# Minibinder substitutions against a Nif11 domain-containing protein

The target is a Nif11 domain-containing protein from Desulfovibrionaceae.

Target sequence: MPMAHVRPFLKQILTDKTFRDKLISTSNAADRAEVLAKYGYEFSDTEFEEGYNATLVGLQFEDDANRLKEFKLMWDMLRRL

Starting binder: NNYFNASALFGNGKEIRVKTIEKDGKPAIKITIDLDPKEVEKALKKKGVSLDEFYEISRDYAKEQGFKAVIVEYSDGKEVIIEIN

All structures and binding effects described here are computed predictions, not measurements.

## Asn5Lys/Ala8His

In the prediction, Asn5Lys/Ala8His is a large improvement, and this mutant becomes the reference for further substitutions. Binder loop residue Ala8 contacts target Ile24, Ser25 and Leu78, with a backbone hydrogen bond to Ile24, whereas His8 keeps only Ser25. Binder strand position 5 stays peripheral.

The binder shifts, bringing its Phe4, Ala6 and Leu9 against target Arg67, Met74 and Met77, respectively, while giving up other contacts. The new placement may explain the gain, but neither substitution can be credited alone.

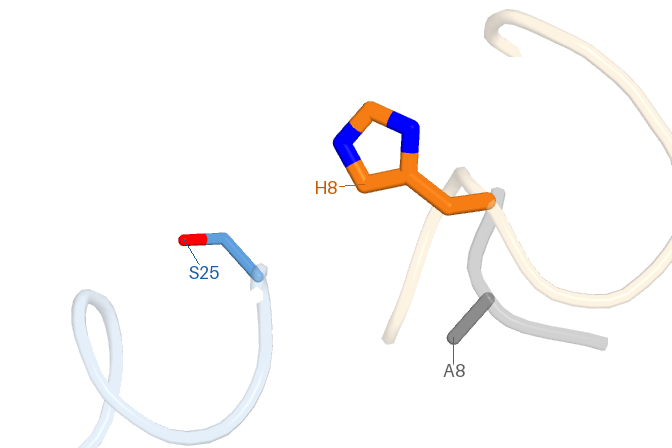
Ala8His near target Ser25, with the old binder overlaid on the new pose (old side chain gray, new orange, target residues blue). Here and below, any dashes link polar atoms that lie close in one sampled model; the description keeps to bonds found in a majority of the models.

## His8Gly

The His8Gly change is predicted to hurt binding. Binder His8 rests against target Ser25, while glycine only grazes the stretch from Ile24 to Ser27. Losing the side chain and loosening the loop probably outweigh the hydrophobic contacts gained elsewhere.

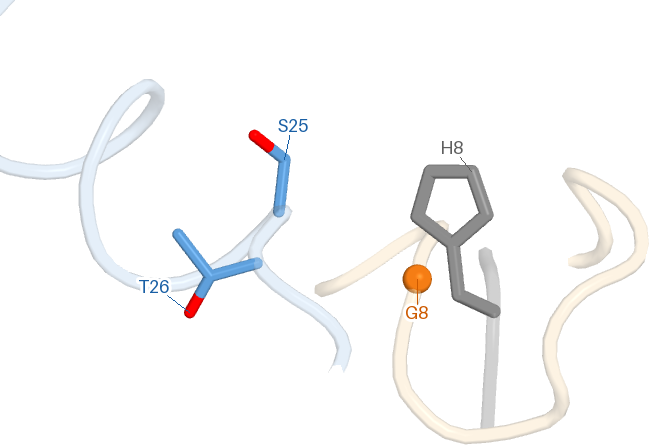
His8Gly beside target Ser25 and Thr26.

## Glu53Lys

The computed outcome of Glu53Lys is a large loss of binding. Neither side chain at this position in the binder's second helix steadily touches the target, so no local contact explains it. The pose shifts, however, parting binder Leu9 and Ile16 from target Met77, and binder Val18 from target Glu70.

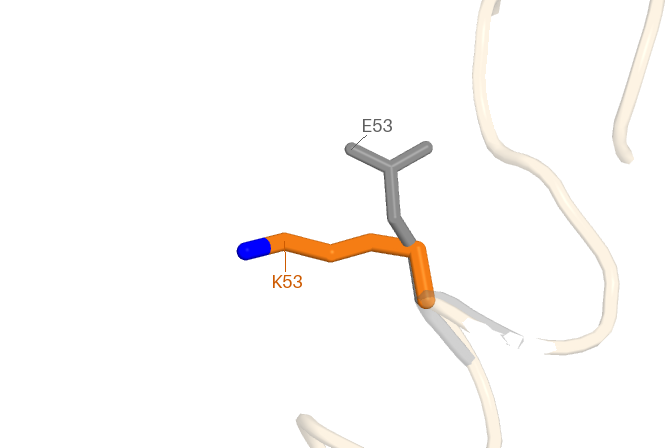
Glu53Lys, with the old binder overlaid on the new pose and no target residue close enough to draw.

## Tyr61Met

The Tyr61Met mutant is predicted to bind more tightly and becomes the reference. In the binder's second helix, Tyr61 contacts target Leu73 and Asp76. Methionine keeps both and adds Met77 and Arg80, suggesting that a flexible, nonpolar chain follows this target helix better than a rigid ring.

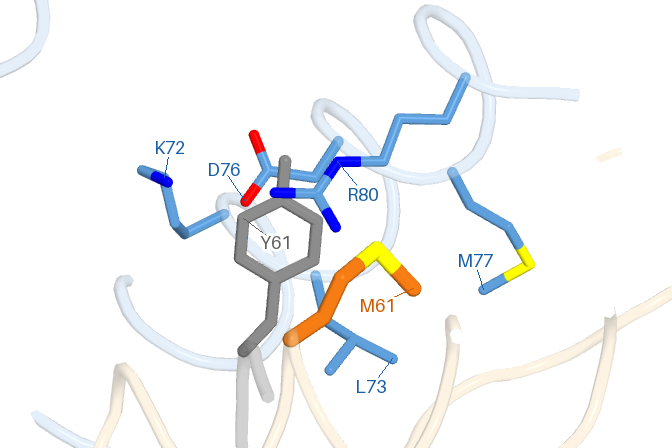
Tyr61Met with target Lys72, Leu73, Asp76, Met77 and Arg80.

## His8Gly with Met61 present

On the new reference, His8Gly is modelled as detrimental. Binder His8 now lies against target Ser25 and Ser27 and hydrogen-bonds to the Thr26 backbone. Glycine loses that bond and retains only glancing contact, which likely weakens the hold on this target loop.

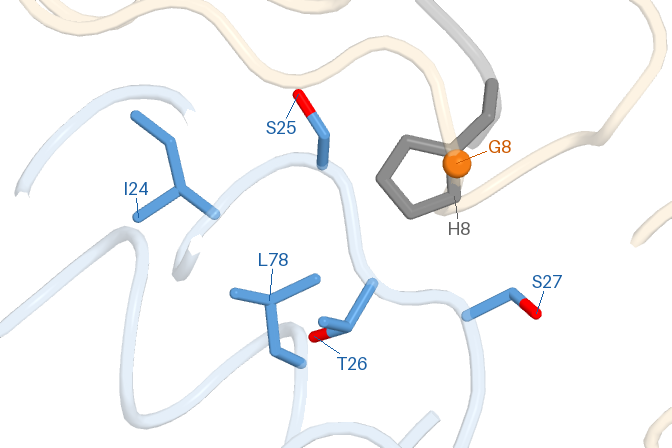
His8Gly with target Ile24, Ser25, Thr26, Ser27 and Leu78.

## Phe54Leu

Phe54Leu is a predicted setback. Phe54, in the binder's second helix, sits against target Leu81, which leucine scarcely reaches. The larger ring appears to cover this hydrophobic residue better.

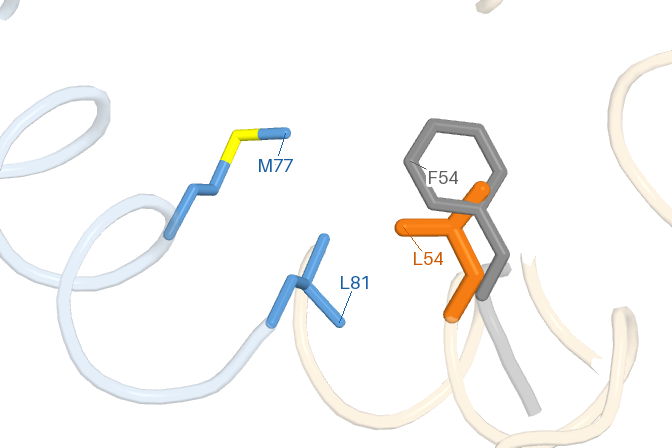
Phe54Leu near target Met77 and Leu81.

## Glu53Lys with Met61 present

Here the Glu53Lys change is predicted to be neutral for binding. Binder position 53 again makes no steady target contact, and this time the pose holds. The earlier loss may therefore reflect the shifted pose more than the charge itself.

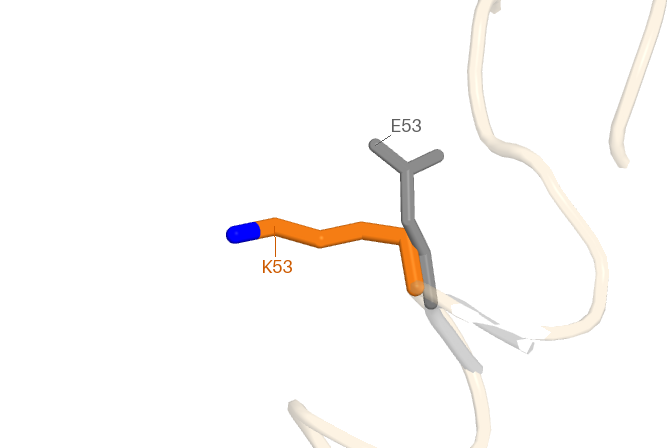
Glu53Lys, with no target residue close enough to draw.

## Val18Arg

The expected outcome of Val18Arg is a large loss of binding. Val18, on the binder's second strand, meets target Glu70, Leu73 and Met74, and arginine loses Glu70 despite their opposite charges. Binder Phe4 also loses contacts, and binder His8 its hydrogen bond. A long, charged side chain seems to fit this largely hydrophobic patch poorly.

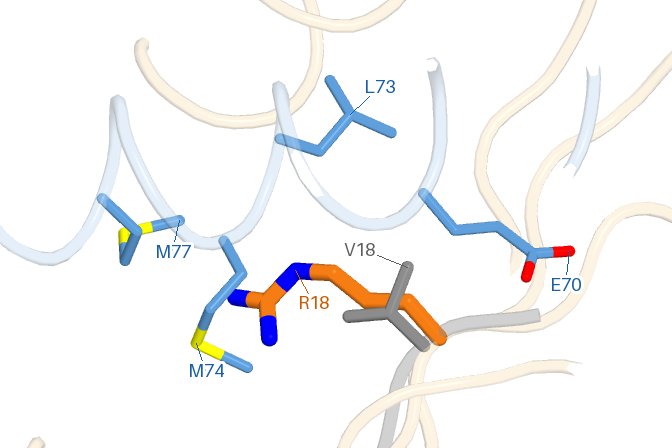
Val18Arg with target Glu70, Leu73, Met74 and Met77.

## His8Gly/Lys47Arg

The His8Gly/Lys47Arg mutant is predicted to bind less tightly than the reference. In the binder's first helix, Arg47 reproduces the contact and hydrogen bond that Lys47 makes with target Leu81. Binder Gly8 gives up the bond to target Thr26 and is the likelier cause, since it is unfavorable alone.

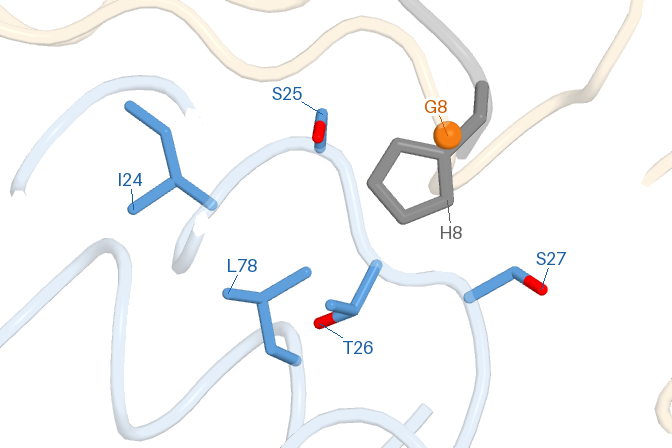
His8Gly in the double mutant, with target Ile24, Ser25, Thr26, Ser27 and Leu78.

## Glu64Gln

Glu64Gln is modelled as inconsequential. Glu64, in the binder's second helix, lies near the like-charged target Asp76. Glutamine removes that pairing but only brushes target Glu49, Lys72 and Asp76, so the repulsion appears to cost little.

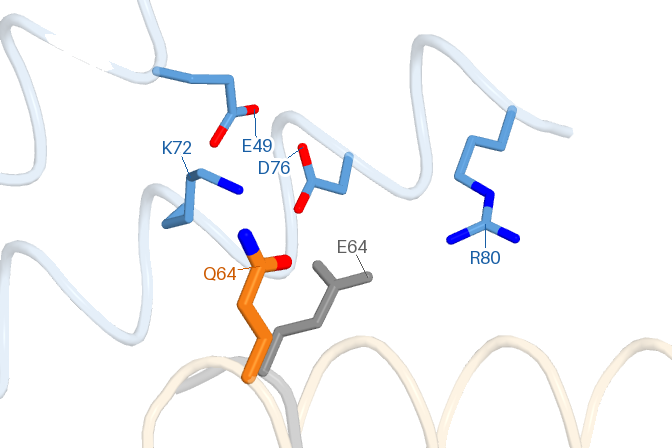
Glu64Gln near target Glu49, Lys72, Asp76 and Arg80.

## His8Gly/Glu53Lys

In the prediction, His8Gly/Glu53Lys is a setback. Binder Lys53 has no steady target partner, while Gly8 loses the hold on target Ser25 to Ser27. The result matches His8Gly alone, pointing to the missing histidine.

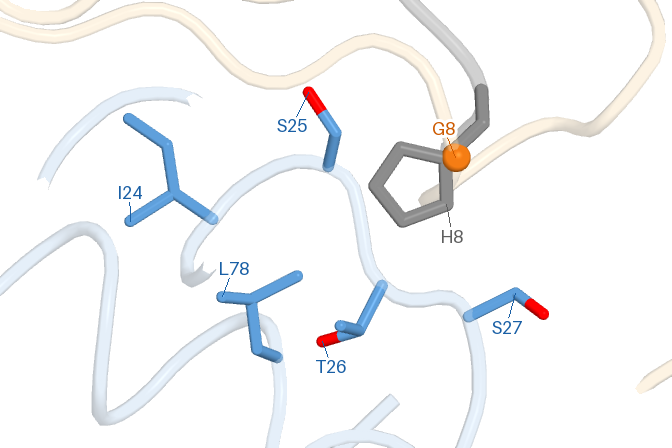
His8Gly in the double mutant, with target Ile24, Ser25, Thr26, Ser27 and Leu78.

## Tyr3Lys

The Tyr3Lys change is predicted to be neutral. At this binder loop position, lysine preserves tyrosine's contacts with target Arg20 and Arg67 and its backbone hydrogen bond to Arg20. It adds a hydrogen bond to the target Leu14 backbone but places positive charge near Arg20, and these effects may cancel.

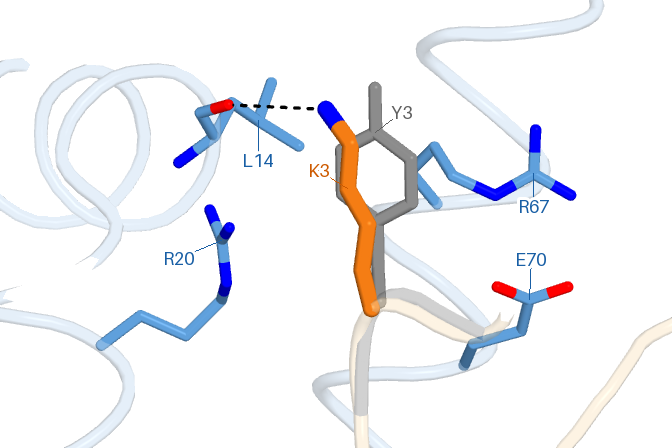
Tyr3Lys with target Leu14, Arg20, Arg67 and Glu70.

## Lys19His

The computed outcome of Lys19His is a loss of binding. Both residues, on the binder's second strand, only skim target Glu70, and binder Tyr3 loses its packing against target Arg20. Weaker attraction to Glu70 is possible, but the contacts offer no clear explanation.

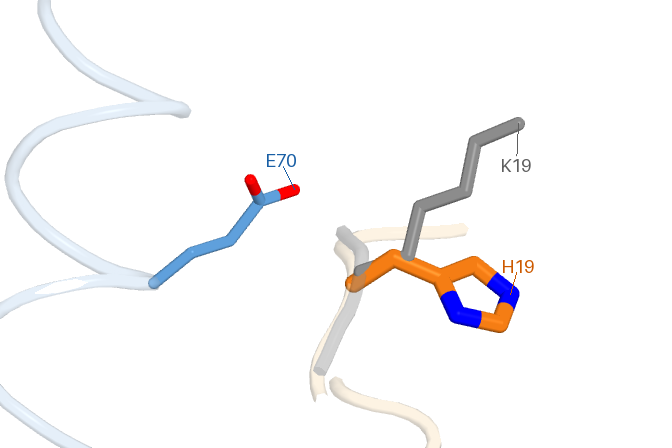
Lys19His near target Glu70.

## Ile57Trp

The Ile57Trp mutant is predicted to bind about as tightly as the reference. From the binder's second helix, tryptophan settles against target Arg80 and Leu81, which isoleucine hardly touches. However, binder Leu9 and Val49 lose Leu81, and Leu9 also loses target Met77, so the added bulk seems merely to exchange contacts.

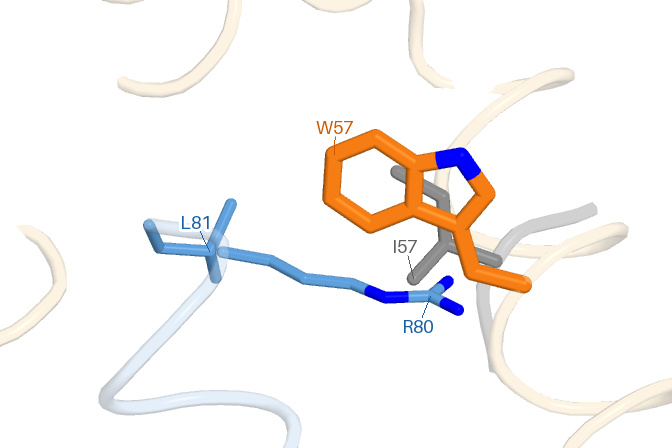
Ile57Trp beside target Arg80 and Leu81.

## Leu9Asn/Phe54Val

Leu9Asn/Phe54Val is modelled as strongly detrimental. Binder Leu9 covers target Met77 and Leu81, whereas polar asparagine makes no steady contact. Binder Val54 reaches both residues, but binder Phe4 loses target Ile24 and Glu70. Removing the hydrophobic loop residue is a plausible cause, although neither substitution is tested alone.

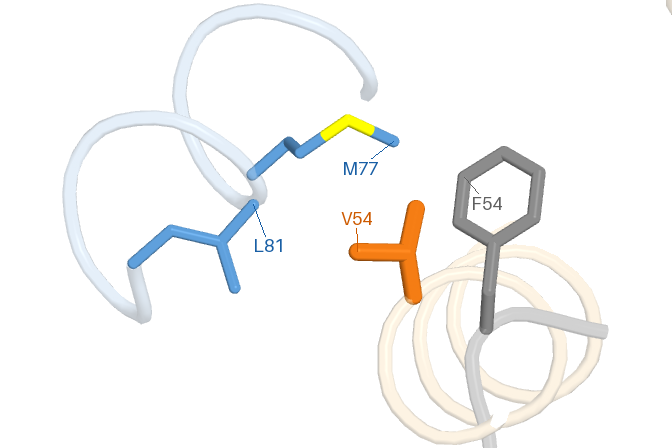
Phe54Val in the double mutant, with target Met77 and Leu81.

## Ile29Leu/Lys47Arg

Ile29Leu/Lys47Arg is a large predicted setback. On the binder's third strand, Ile29 contacts target Glu70 and Leu73, while leucine keeps only Leu73. Binder Arg47 preserves the interactions with target Leu81, but binder Leu9 loses that residue. The β-branched isoleucine may suit the strand better, though the two effects cannot be separated.

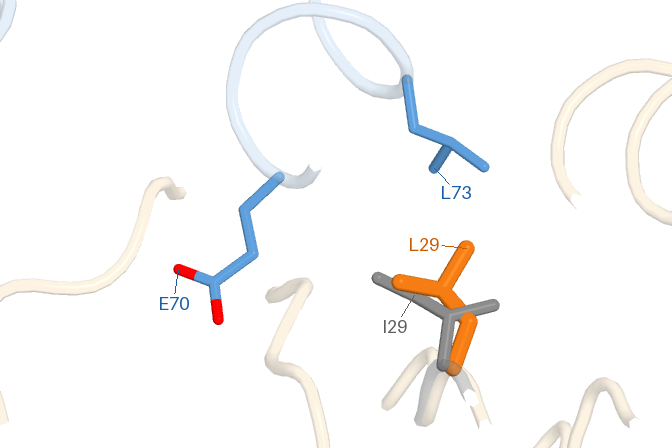
Ile29Leu in the double mutant, with target Glu70 and Leu73.

## Lys5Arg

The Lys5Arg change is predicted to leave binding essentially unchanged. Both side chains on the binder's first strand are positive and only graze target Ile24 and Met74, consistent with a peripheral role.

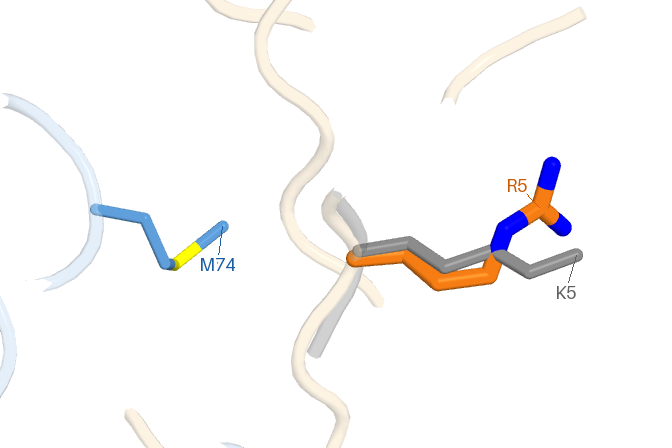
Lys5Arg near target Met74.

## Glu64Ala

The expected outcome of Glu64Ala is no real change in binding. Alanine removes the binder's negative charge near target Asp76 and makes no steady contact. As with glutamine, this suggests that binder position 64 contributes little.

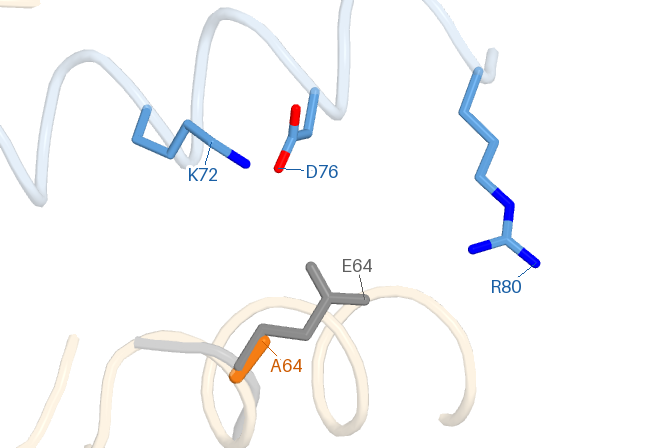
Glu64Ala near target Lys72, Asp76 and Arg80.

## The Asn5Lys/Ala8His/Tyr61Met design

The best design overall carries Asn5Lys/Ala8His/Tyr61Met. It is predicted to bind far better than the starting binder, with a confidently modelled interface.

Final binder: NNYFKASHLFGNGKEIRVKTIEKDGKPAIKITIDLDPKEVEKALKKKGVSLDEFYEISRDMAKEQGFKAVIVEYSDGKEVIIEIN

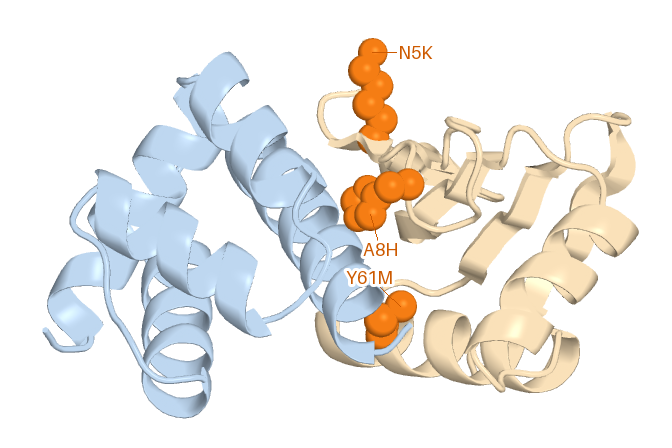
The final complex, with the target pale blue, the binder pale orange and side chains that differ from the start as orange spheres.

## What the predictions favor

The predictions favor nonpolar coverage of target Leu73, Met74, Met77 and Leu81. The binder supplies compact, β-branched Val18 and Ile29 near Leu73, flexible Met61 along Leu73 to Arg80, and Leu9 and aromatic Phe54 against Leu81. Support for Leu9 and Ile29 comes from contacts and double mutants only. Binder Phe4, never substituted, bridges target Ile24, Phe71 and their neighbors.

Polar contacts border this surface. Histidine is favored over glycine at binder position 8, where it hydrogen-bonds to the target Thr26 backbone. Binder Thr20 bonds to target Arg67 and Glu70, Gln65 to target Tyr52, and Lys47 to the target Leu81 backbone, though their individual contributions are untested.

Binder positions 3, 5, 57 and 64 tolerate the substitutions tried without predicted gain, and Lys53 is tolerated only in the Met61 background. The predictions argue against glycine at binder position 8, arginine at 18, histidine at 19 and leucine at 54, and against the Leu9Asn/Phe54Val and Ile29Leu/Lys47Arg pairs.